Reading Mutations in a Minibinder Against an Hsp90 Activator Homologue

A methionine on one of the target's helices marks this binding site, with a patch of aromatic side chains nearby. The target is Activator of Hsp90 ATPase homologue 1/2-like C-terminal domain-containing protein, and its partner is a helical minibinder of 82 residues. Every structure and binding outcome here is computed rather than measured.

Target sequence: MATEITIGATVNAPVEVVWEYWTGPEHITQWNSASPDWHTTKAENDLRAGGKFLSRMEAKDGSFGFDFGGVYDEVIPNKLISYTLGDGRKAKITFTDEDEETQITTVFDAENQNSIEMQKSGWQAILDNFKKYTEAN

Starting binder: SLSPEEQAALNAEFRELKKVIIGLAEALLEEMDPDDPDYEQIRGMRRWMKEHQENDEVSAFFLLAFAEAAQLLLAEVRAANQ

Folding the sequences together gives this model.
Amino acid sequence: MATEITIGATVNAPVEVVWEYWTGPEHITQWNSASPDWHTTKAENDLRAGGKFLSRMEAKDGSFGFDFGGVYDEVIPNKLISYTLGDGRKAKITFTDEDEETQITTVFDAENQNSIEMQKSGWQAILDNFKKYTEAN
Amino acid sequence: SLSPEEQAALNAEFRELKKVIIGLAEALLEEMDPDDPDYEQIRGMRRWMKEHQENDEVSAFFLLAFAEAAQLLLAEVRAANQ
């Protein structure tokens, strides 16, 4: 049984812009960052059902890095992305067109080893980075 | 926004997770082949976590991903050593 965690953001941009910035590798490397000491050096995105995505995340001092990725389950342009991570946990991102704004809602499966609040905080921070990036460009 | 008490509790969880990651890295370095191509990555992970134990600015998302990856690798190493 998986506990689901819900996060969200309202992005002050039209849904087509939000979609482009969410899915484009050249944008993903900009917003998908953990802290000033880390950077995403590569993003690959085969945006289709059954396609794979991959982001390479590295410490800026070169000490180590990590791959984050999964397989898309469903892709509906400008509306919905869902995917399965390597451990089987699922995420679903819904984009709601509010004209000059877009409401993003993400629901994802919690893992059992860490608190709900820690997981929510981590995923929300990345979504907030996306919002800031999108609204600044 | 979190209250000061809630923020302190979350920061404590971050620091405990870093200690867990260091422990996983130490087990890996003892049990995996030193010639494994991932060996130096694990040494780097341990060093980075030790140097940044007091840094509360790293996203929980990344720490959680590191812990999961290290746990999976350790399980694989232990299975291969049986």
């Amino acid at each position: 049984m998986a506990t689901e965690i819900t996060i969200g953001a309202t992005v002050n941009a039209p849904v087509e812009v939000v979609w482009e910035y969410w899915t484009g590798p050249e944008h993903i490397t900009q917003w998908n960052s953990a802290s000033p000491d880390w950077h995403t050096t590569k993003a690959e995105n085969d945006l289709r059902a059954g396609g794979k995505f991959l982001s390479r995340m590295e410490a800026k001092d070169g000490s180590f890095g990590f791959d984050f990725g999964g397989v898309y389950d469903e892709v509906i342009p400008n509306k919905l992305i869902s995917y399965t991570l390597g451990d089987g946990r699922k995420a679903k991102i819904t984009f709601t067109d509010e004209d000059e704004e877009t409401q993003i809602t993400t629901v994802f499966d919690a893992e059992n080893q860490n608190s709900i609040e820690m997981q929510k905080s981590g995923w929300q921070a990345i979504l907030d980075n996306f919002k800031k990036y999108t609204e600044a460009n | 926004s979190l209250s000061p008490e809630e923020q302190a509790a979350l920061n404590a969880e971050f620091r405990e997770l870093k200690k867990v990651i260091i422990g996983l890295a130490e087990a890996l370095l003892e049990e995996m082949d030193p010639d494994d191509p991932d060996y130096e990555q694990i040494r780097g992970m341990r060093r980075w976590m030790k140097e940044h134990q007091e840094n509360d600015e790293v996203s929980a998302f990344f720490l959680l991903a590191f812990a999961e990856a290290a746990q999976l690798l350790l399980a694989e190493v232990r299975a291969a050593n049986q």

Each round mutates the baseline, meaning the best design so far. Residues belong to the binder unless identified as the target's.

Problem 1. Does changing glutamate 13 to leucine and phenylalanine 61 to valine improve recognition of the target?

Solution. No, predicted recognition worsens. In the baseline, Glu13 on helix 1 hydrogen-bonds to target Ser115, while Phe61 on helix 3 nestles against target Phe68, Gly122, Trp123 and Ile126. The variant cannot be placed reliably. Losing either the polar group or the large ring could be responsible.

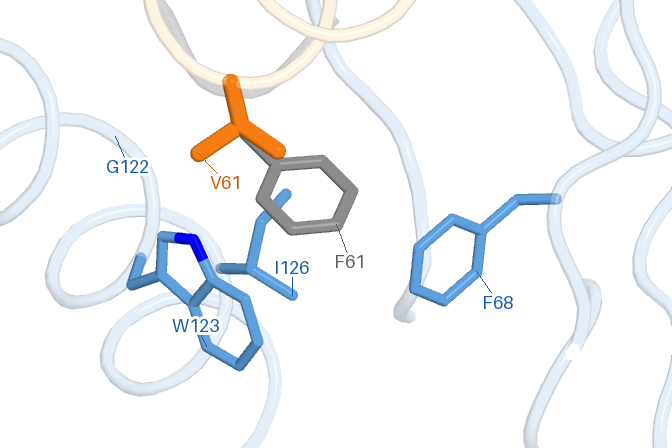
Phenylalanine 61 to valine, overlaid on the baseline pose, with the old side chain gray, the new orange, and target Phe68, Trp123 and Ile126 blue. Each close-up shows one of several predicted models, with close polar atoms joined by dashes; the description keeps to bonds found in a majority of the models.

Problem 2. Does glutamate 13 to tryptophan make a better or a worse binder?

Solution. A far worse one, by prediction. Glu13 touches target Met118 as well as bonding to target Ser115, and a bulky indole probably cannot do the same job. No trustworthy pose emerges.

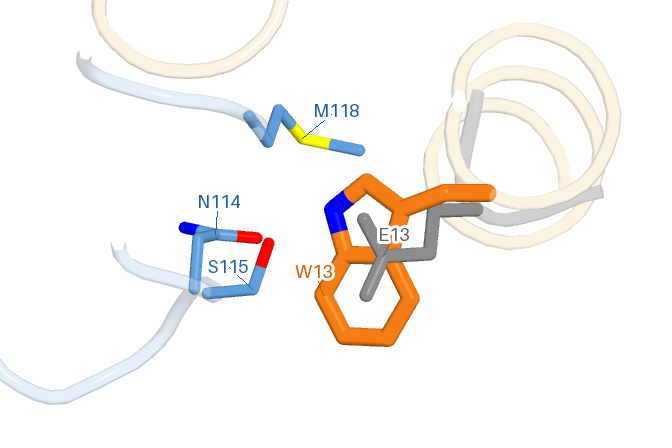
Glutamate 13 to tryptophan, overlaid on the baseline pose near target Ser115 and Met118.

Problem 3. Is leucine 17 to glutamate a help, a hindrance, or neither?

Solution. A predicted hindrance. Leu17 on helix 1 only grazes target Asn114 and Met118, whereas Glu17 rests against that methionine. A charge beside a greasy side chain may be costly. Glu68 also loses its packing against target Asp87.

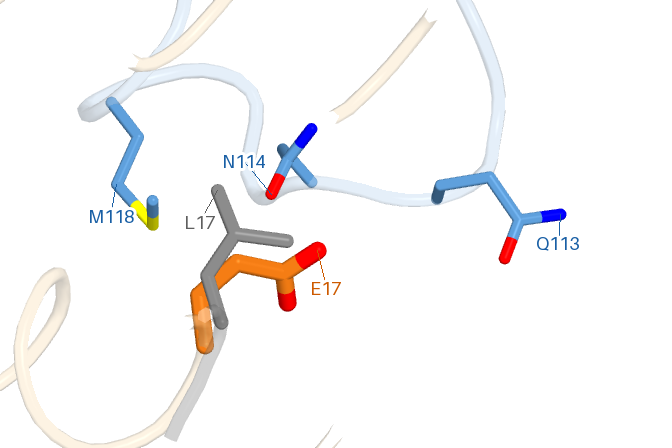
Leucine 17 to glutamate, beside target Asn114 and Met118.

Problem 4. Is glutamate 13 to leucine, with tryptophan 48 to phenylalanine, deleterious to binding?

Solution. Yes, severely so in the prediction. Trp48 on helix 2 lies against target Trp38 and Phe64. The variant shrinks that ring and removes the carboxylate that bonds to target Ser115, but with no dependable pose, the effects are hard to separate.

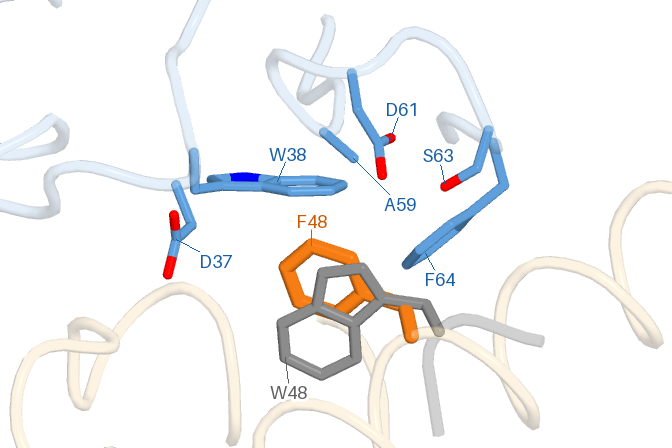
Tryptophan 48 to phenylalanine, near target Trp38 and Phe64.

Problem 5. After glutamine 41 to aspartate and alanine 67 to glutamine, how well does the design bind?

Solution. Probably better than before, the model suggests. On helix 2, Asp41 keeps the glutamine's contact with target Phe64 and its hydrogen bond to the target Gly65 backbone, adding a salt bridge to target Arg56. On helix 3, Gln67 hydrogen-bonds to target Asn114, where alanine had no lasting contact. Either new polar link may help, and both mutations enter the baseline.

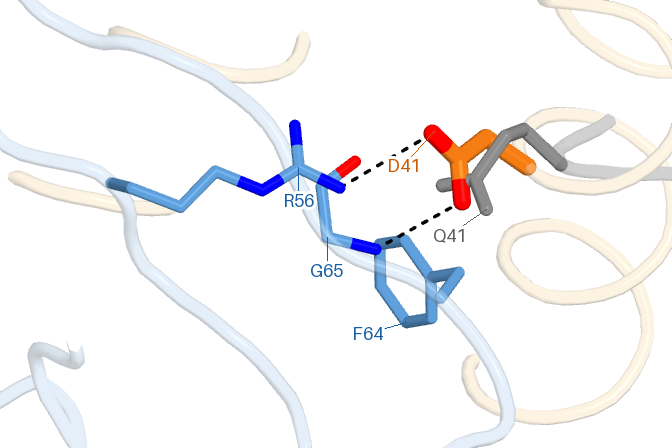
Glutamine 41 to aspartate, with target Arg56, Phe64 and Gly65.

Problem 6. Do leucine 2 to phenylalanine and aspartate 41 to glutamate reduce affinity?

Solution. Yes, predicted affinity falls sharply. Residue 2, in the opening loop, moves from target Glu117 to target Ser121. Glu41 still touches target Phe64, but here lacks the salt bridge and backbone hydrogen bond. Those losses may matter, though this round isolates neither mutation.

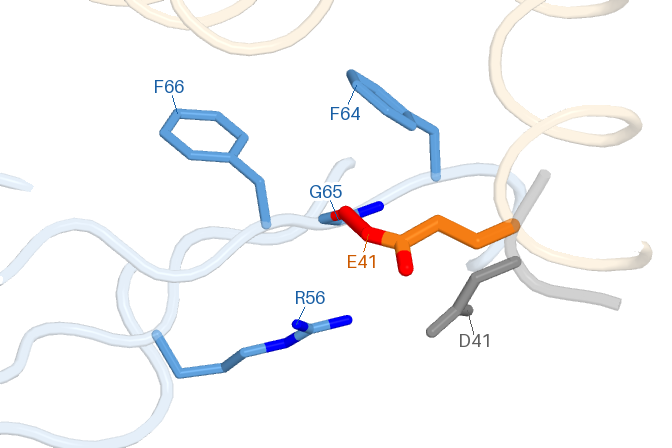
Aspartate 41 to glutamate, with target Arg56, Phe64 and Gly65.

Problem 7. Do leucine 17 to lysine and glutamine 67 to phenylalanine improve recognition?

Solution. No, modelled recognition worsens. Lys17 bonds to target Asn114 and touches target Met118, while Phe67 trades the bond to that asparagine for contact with target Gln113. Glu13 and Asp41 both lose hydrogen bonds to the target backbone, which may outweigh the gains.

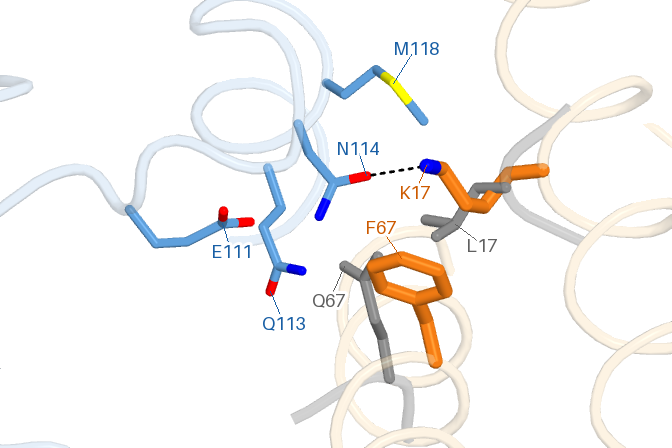
Leucine 17 to lysine and glutamine 67 to phenylalanine, near target Gln113, Asn114 and Met118.

Problem 8. Does methionine 45 to alanine make a better or a worse binder?

Solution. A better one, as computed, and it becomes the baseline. Both side chains reach target Phe64 from helix 2, and Phe62 now also touches target Glu58. The contacts do not clearly explain the gain, though alanine's strong preference for helices may contribute.

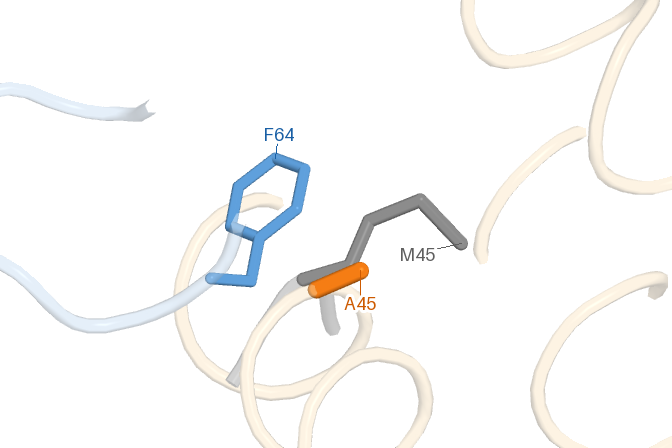
Methionine 45 to alanine, beside target Phe64.

Problem 9. What is your verdict on leucine 2 to phenylalanine alone: help, hindrance, or neither?

Solution. Neither, really, in the prediction. Leu2 merely brushes target Glu117 and Phe2 finds no consistent partner, so this loop position seems to contribute little. Leucine stays.

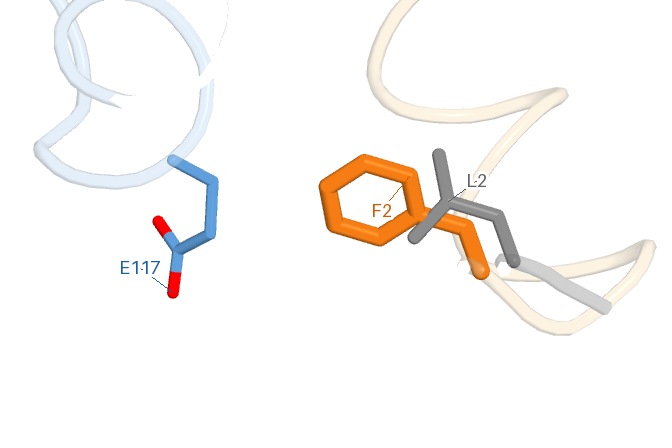
Leucine 2 to phenylalanine, near target Glu117.

Problem 10. Is tryptophan 48 to phenylalanine deleterious by itself?

Solution. No, it is predicted to be neutral, and tryptophan stays. Either ring covers target Ala59 and Phe64. This points to the loss of Glu13 as the likelier trouble in round 4, although the baseline has since changed.

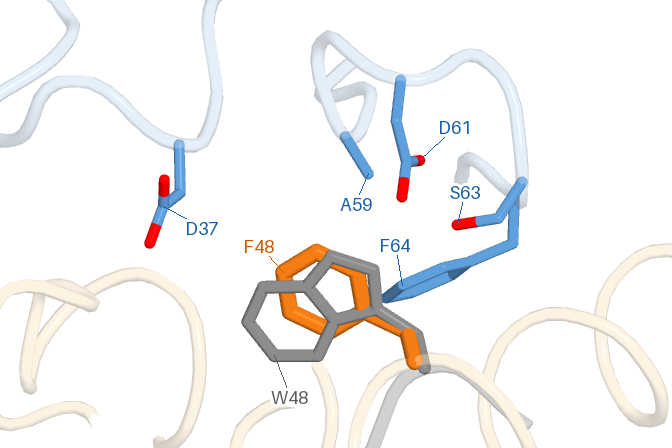
Tryptophan 48 to phenylalanine, with target Ala59 and Phe64.

Problem 11. After phenylalanine 66 to asparagine and leucine 72 to tyrosine, how well does the design bind?

Solution. It is expected to bind far less well. On helix 3, the binder's Phe66 meets the target's Phe64 and Phe66, and Leu72 lies against target Gly86 and Asp87. A polar amide probably suits that aromatic cluster poorly, but the variant has no reliable pose, and tyrosine may share the blame.

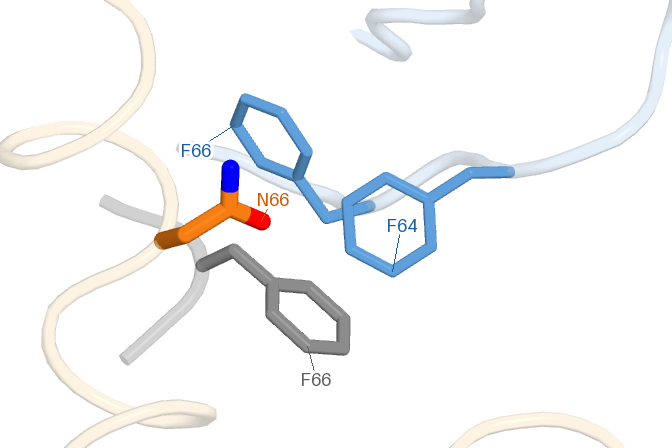
Phenylalanine 66 to asparagine, near target Phe64 and Phe66.

Problem 12. Do phenylalanine 14 to tyrosine and phenylalanine 61 to tyrosine reduce affinity?

Solution. No, computed affinity stays about level, and neither is kept. Tyr14 on helix 1 preserves contact with target Met118. Tyr61 exchanges target Phe68 for target Trp38 while retaining its other neighbours. With the rings preserved, the added hydroxyls appear tolerable.

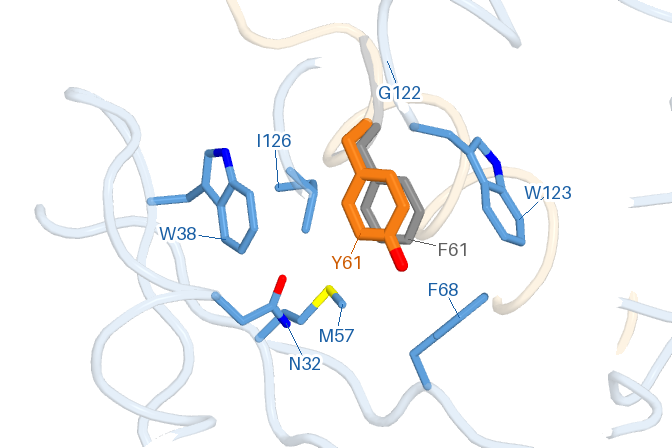
Phenylalanine 61 to tyrosine, among target Trp38, Phe68 and Trp123.

Problem 13. Do leucine 17 to methionine and leucine 64 to valine improve recognition?

Solution. No, predicted recognition declines. Residue 17 touches target Met118 either way. On helix 3, however, Leu64 reaches target Asn114, Met118 and Gln119, whereas Val64 meets only target Glu111. Valine may be too short, though it is not tested alone.

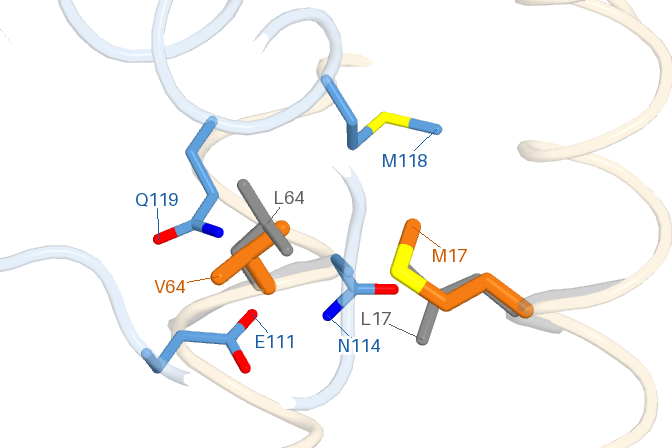
Leucine 64 to valine and leucine 17 to methionine, near target Glu111, Met118 and Gln119.

Problem 14. Do glutamine 53 to glutamate and glutamate 68 to methionine make a better or a worse binder?

Solution. A much worse one, according to the model. Gln53 sits in a loop without a regular target partner, and Glu68 on helix 3 bonds to the backbone of target Asp87. The variant's placement is uncertain, so contacts cannot explain the drop.

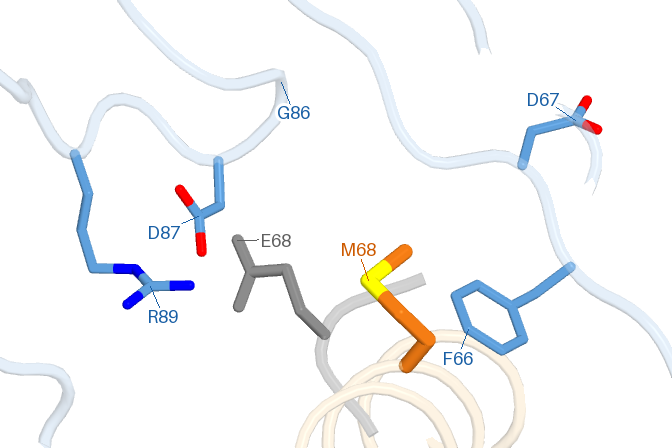
Glutamate 68 to methionine, near target Asp87 and Arg89.

Problem 15. On the present baseline, is glutamate 13 to tryptophan a help, a hindrance, or neither?

Solution. A large predicted hindrance. Trp13 leaves target Ser115 and Met118 for target Glu117 and Ser121. The whole binder shifts, and Phe61 loses target Phe68 and Gly122, suggesting that Glu13 helps hold the interface in register.

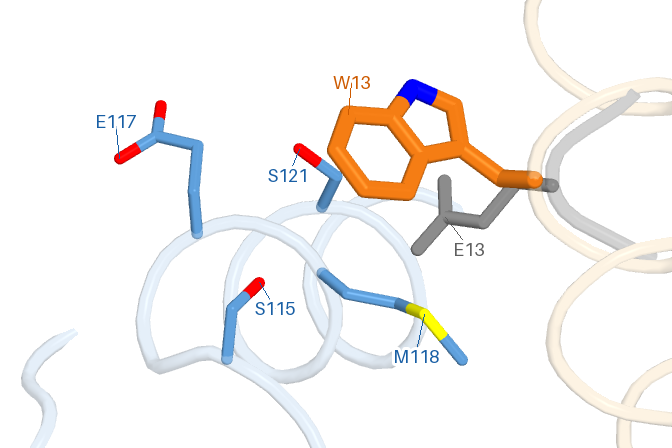
Glutamate 13 to tryptophan, with the old binder overlaid on the new pose, near target Ser115, Glu117 and Ser121.

Problem 16. Is leucine 64 to methionine deleterious to binding?

Solution. No, it is neutral in the model, and leucine remains. Both touch target Asn114, Met118 and Gln119, consistent with a need for a hydrophobic side chain of sufficient reach.

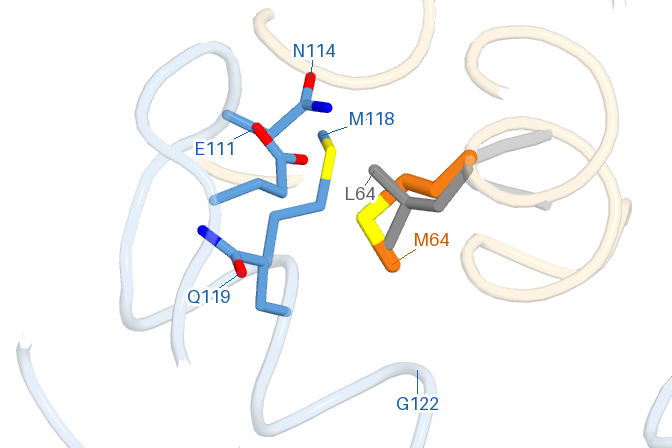
Leucine 64 to methionine, with target Asn114, Met118 and Gln119.

Problem 17. After leucine 72 to asparagine, how well does the design bind?

Solution. Probably about as well as before, by prediction, so leucine stays. Its packing against target Gly86 and Asp87 dwindles to a glancing contact with the glycine, and therefore seems dispensable.

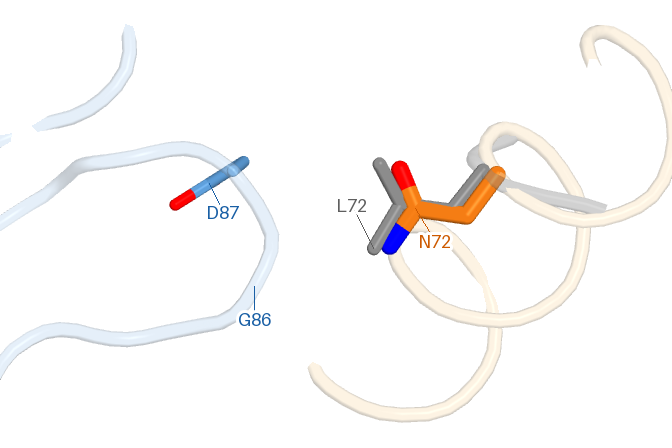
Leucine 72 to asparagine, beside target Gly86 and Asp87.

Problem 18. Does glutamate 68 to methionine alone reduce affinity?

Solution. No, it raises predicted affinity and joins the baseline. Glu68 bonds to the target Asp87 backbone but brings two negative charges together. Met68 still touches that aspartate and adds target Phe68 and Leu85, plausibly replacing repulsion with hydrophobic packing. The drop in round 14 thus probably involves Glu53, alone or in combination.

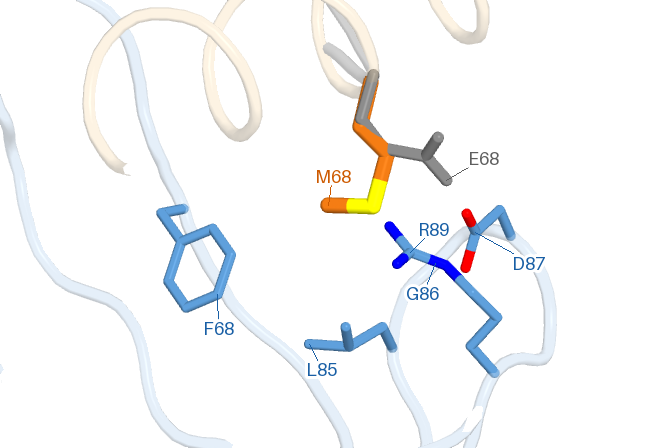
Glutamate 68 to methionine, among target Phe68, Leu85 and Asp87.

Problem 19. Does aspartate 41 to glutamate alone improve recognition?

Solution. No; predicted recognition is essentially unaffected, and aspartate stays. Glu41 loses some packing but, unlike in round 6, keeps the salt bridge to target Arg56 and the bond to target Gly65. These links appear to matter more than side-chain length.

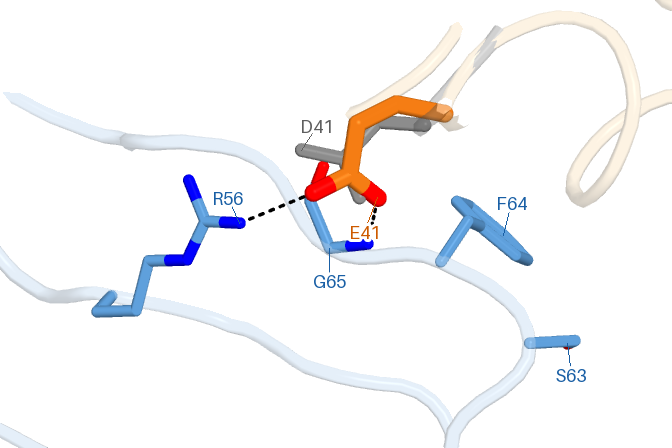
Aspartate 41 to glutamate, beside target Arg56 and Gly65.

The best design of the series combines glutamine 41 to aspartate, methionine 45 to alanine, alanine 67 to glutamine and glutamate 68 to methionine. It ranks far above the start, with a confidently predicted interface.

Final binder: SLSPEEQAALNAEFRELKKVIIGLAEALLEEMDPDDPDYEDIRGARRWMKEHQENDEVSAFFLLAFQMAAQLLLAEVRAANQ

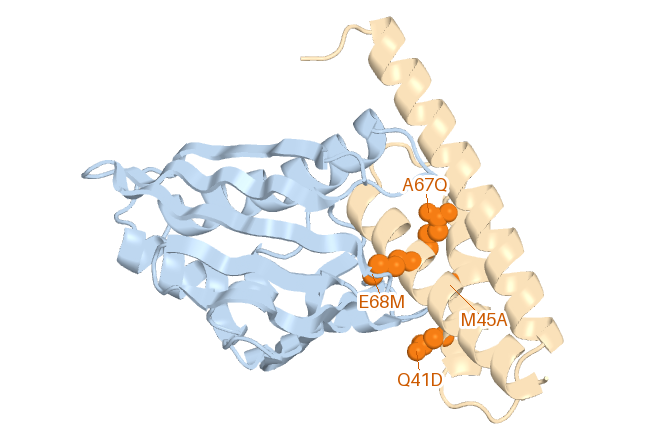
The final complex, with the target pale blue, the binder pale orange and the mutated side chains as orange spheres.

The predictions favor a hydrophobic face on helix 3: an aromatic ring at 61, leucine or methionine at 64, and methionine over glutamate at 68, beside target Asp87. The binder's Phe62 and Phe66 cover the target's aromatic patch, although neither is mutated alone. Around this core, they favor glutamate at 13 for target Ser115, an acid at 41 that reaches target Arg56, and a small alanine at 45. Glutamine at 67 may help, but its gain is seen only alongside Asp41.

Positions 2, 14, 48 and 72 tolerate some change. The predictions argue against replacing Glu13 with a hydrophobic residue or placing a charge at 17. From paired mutations, and so less certainly, they also disfavor valine at 61 or 64, asparagine at 66 and glutamate at 53.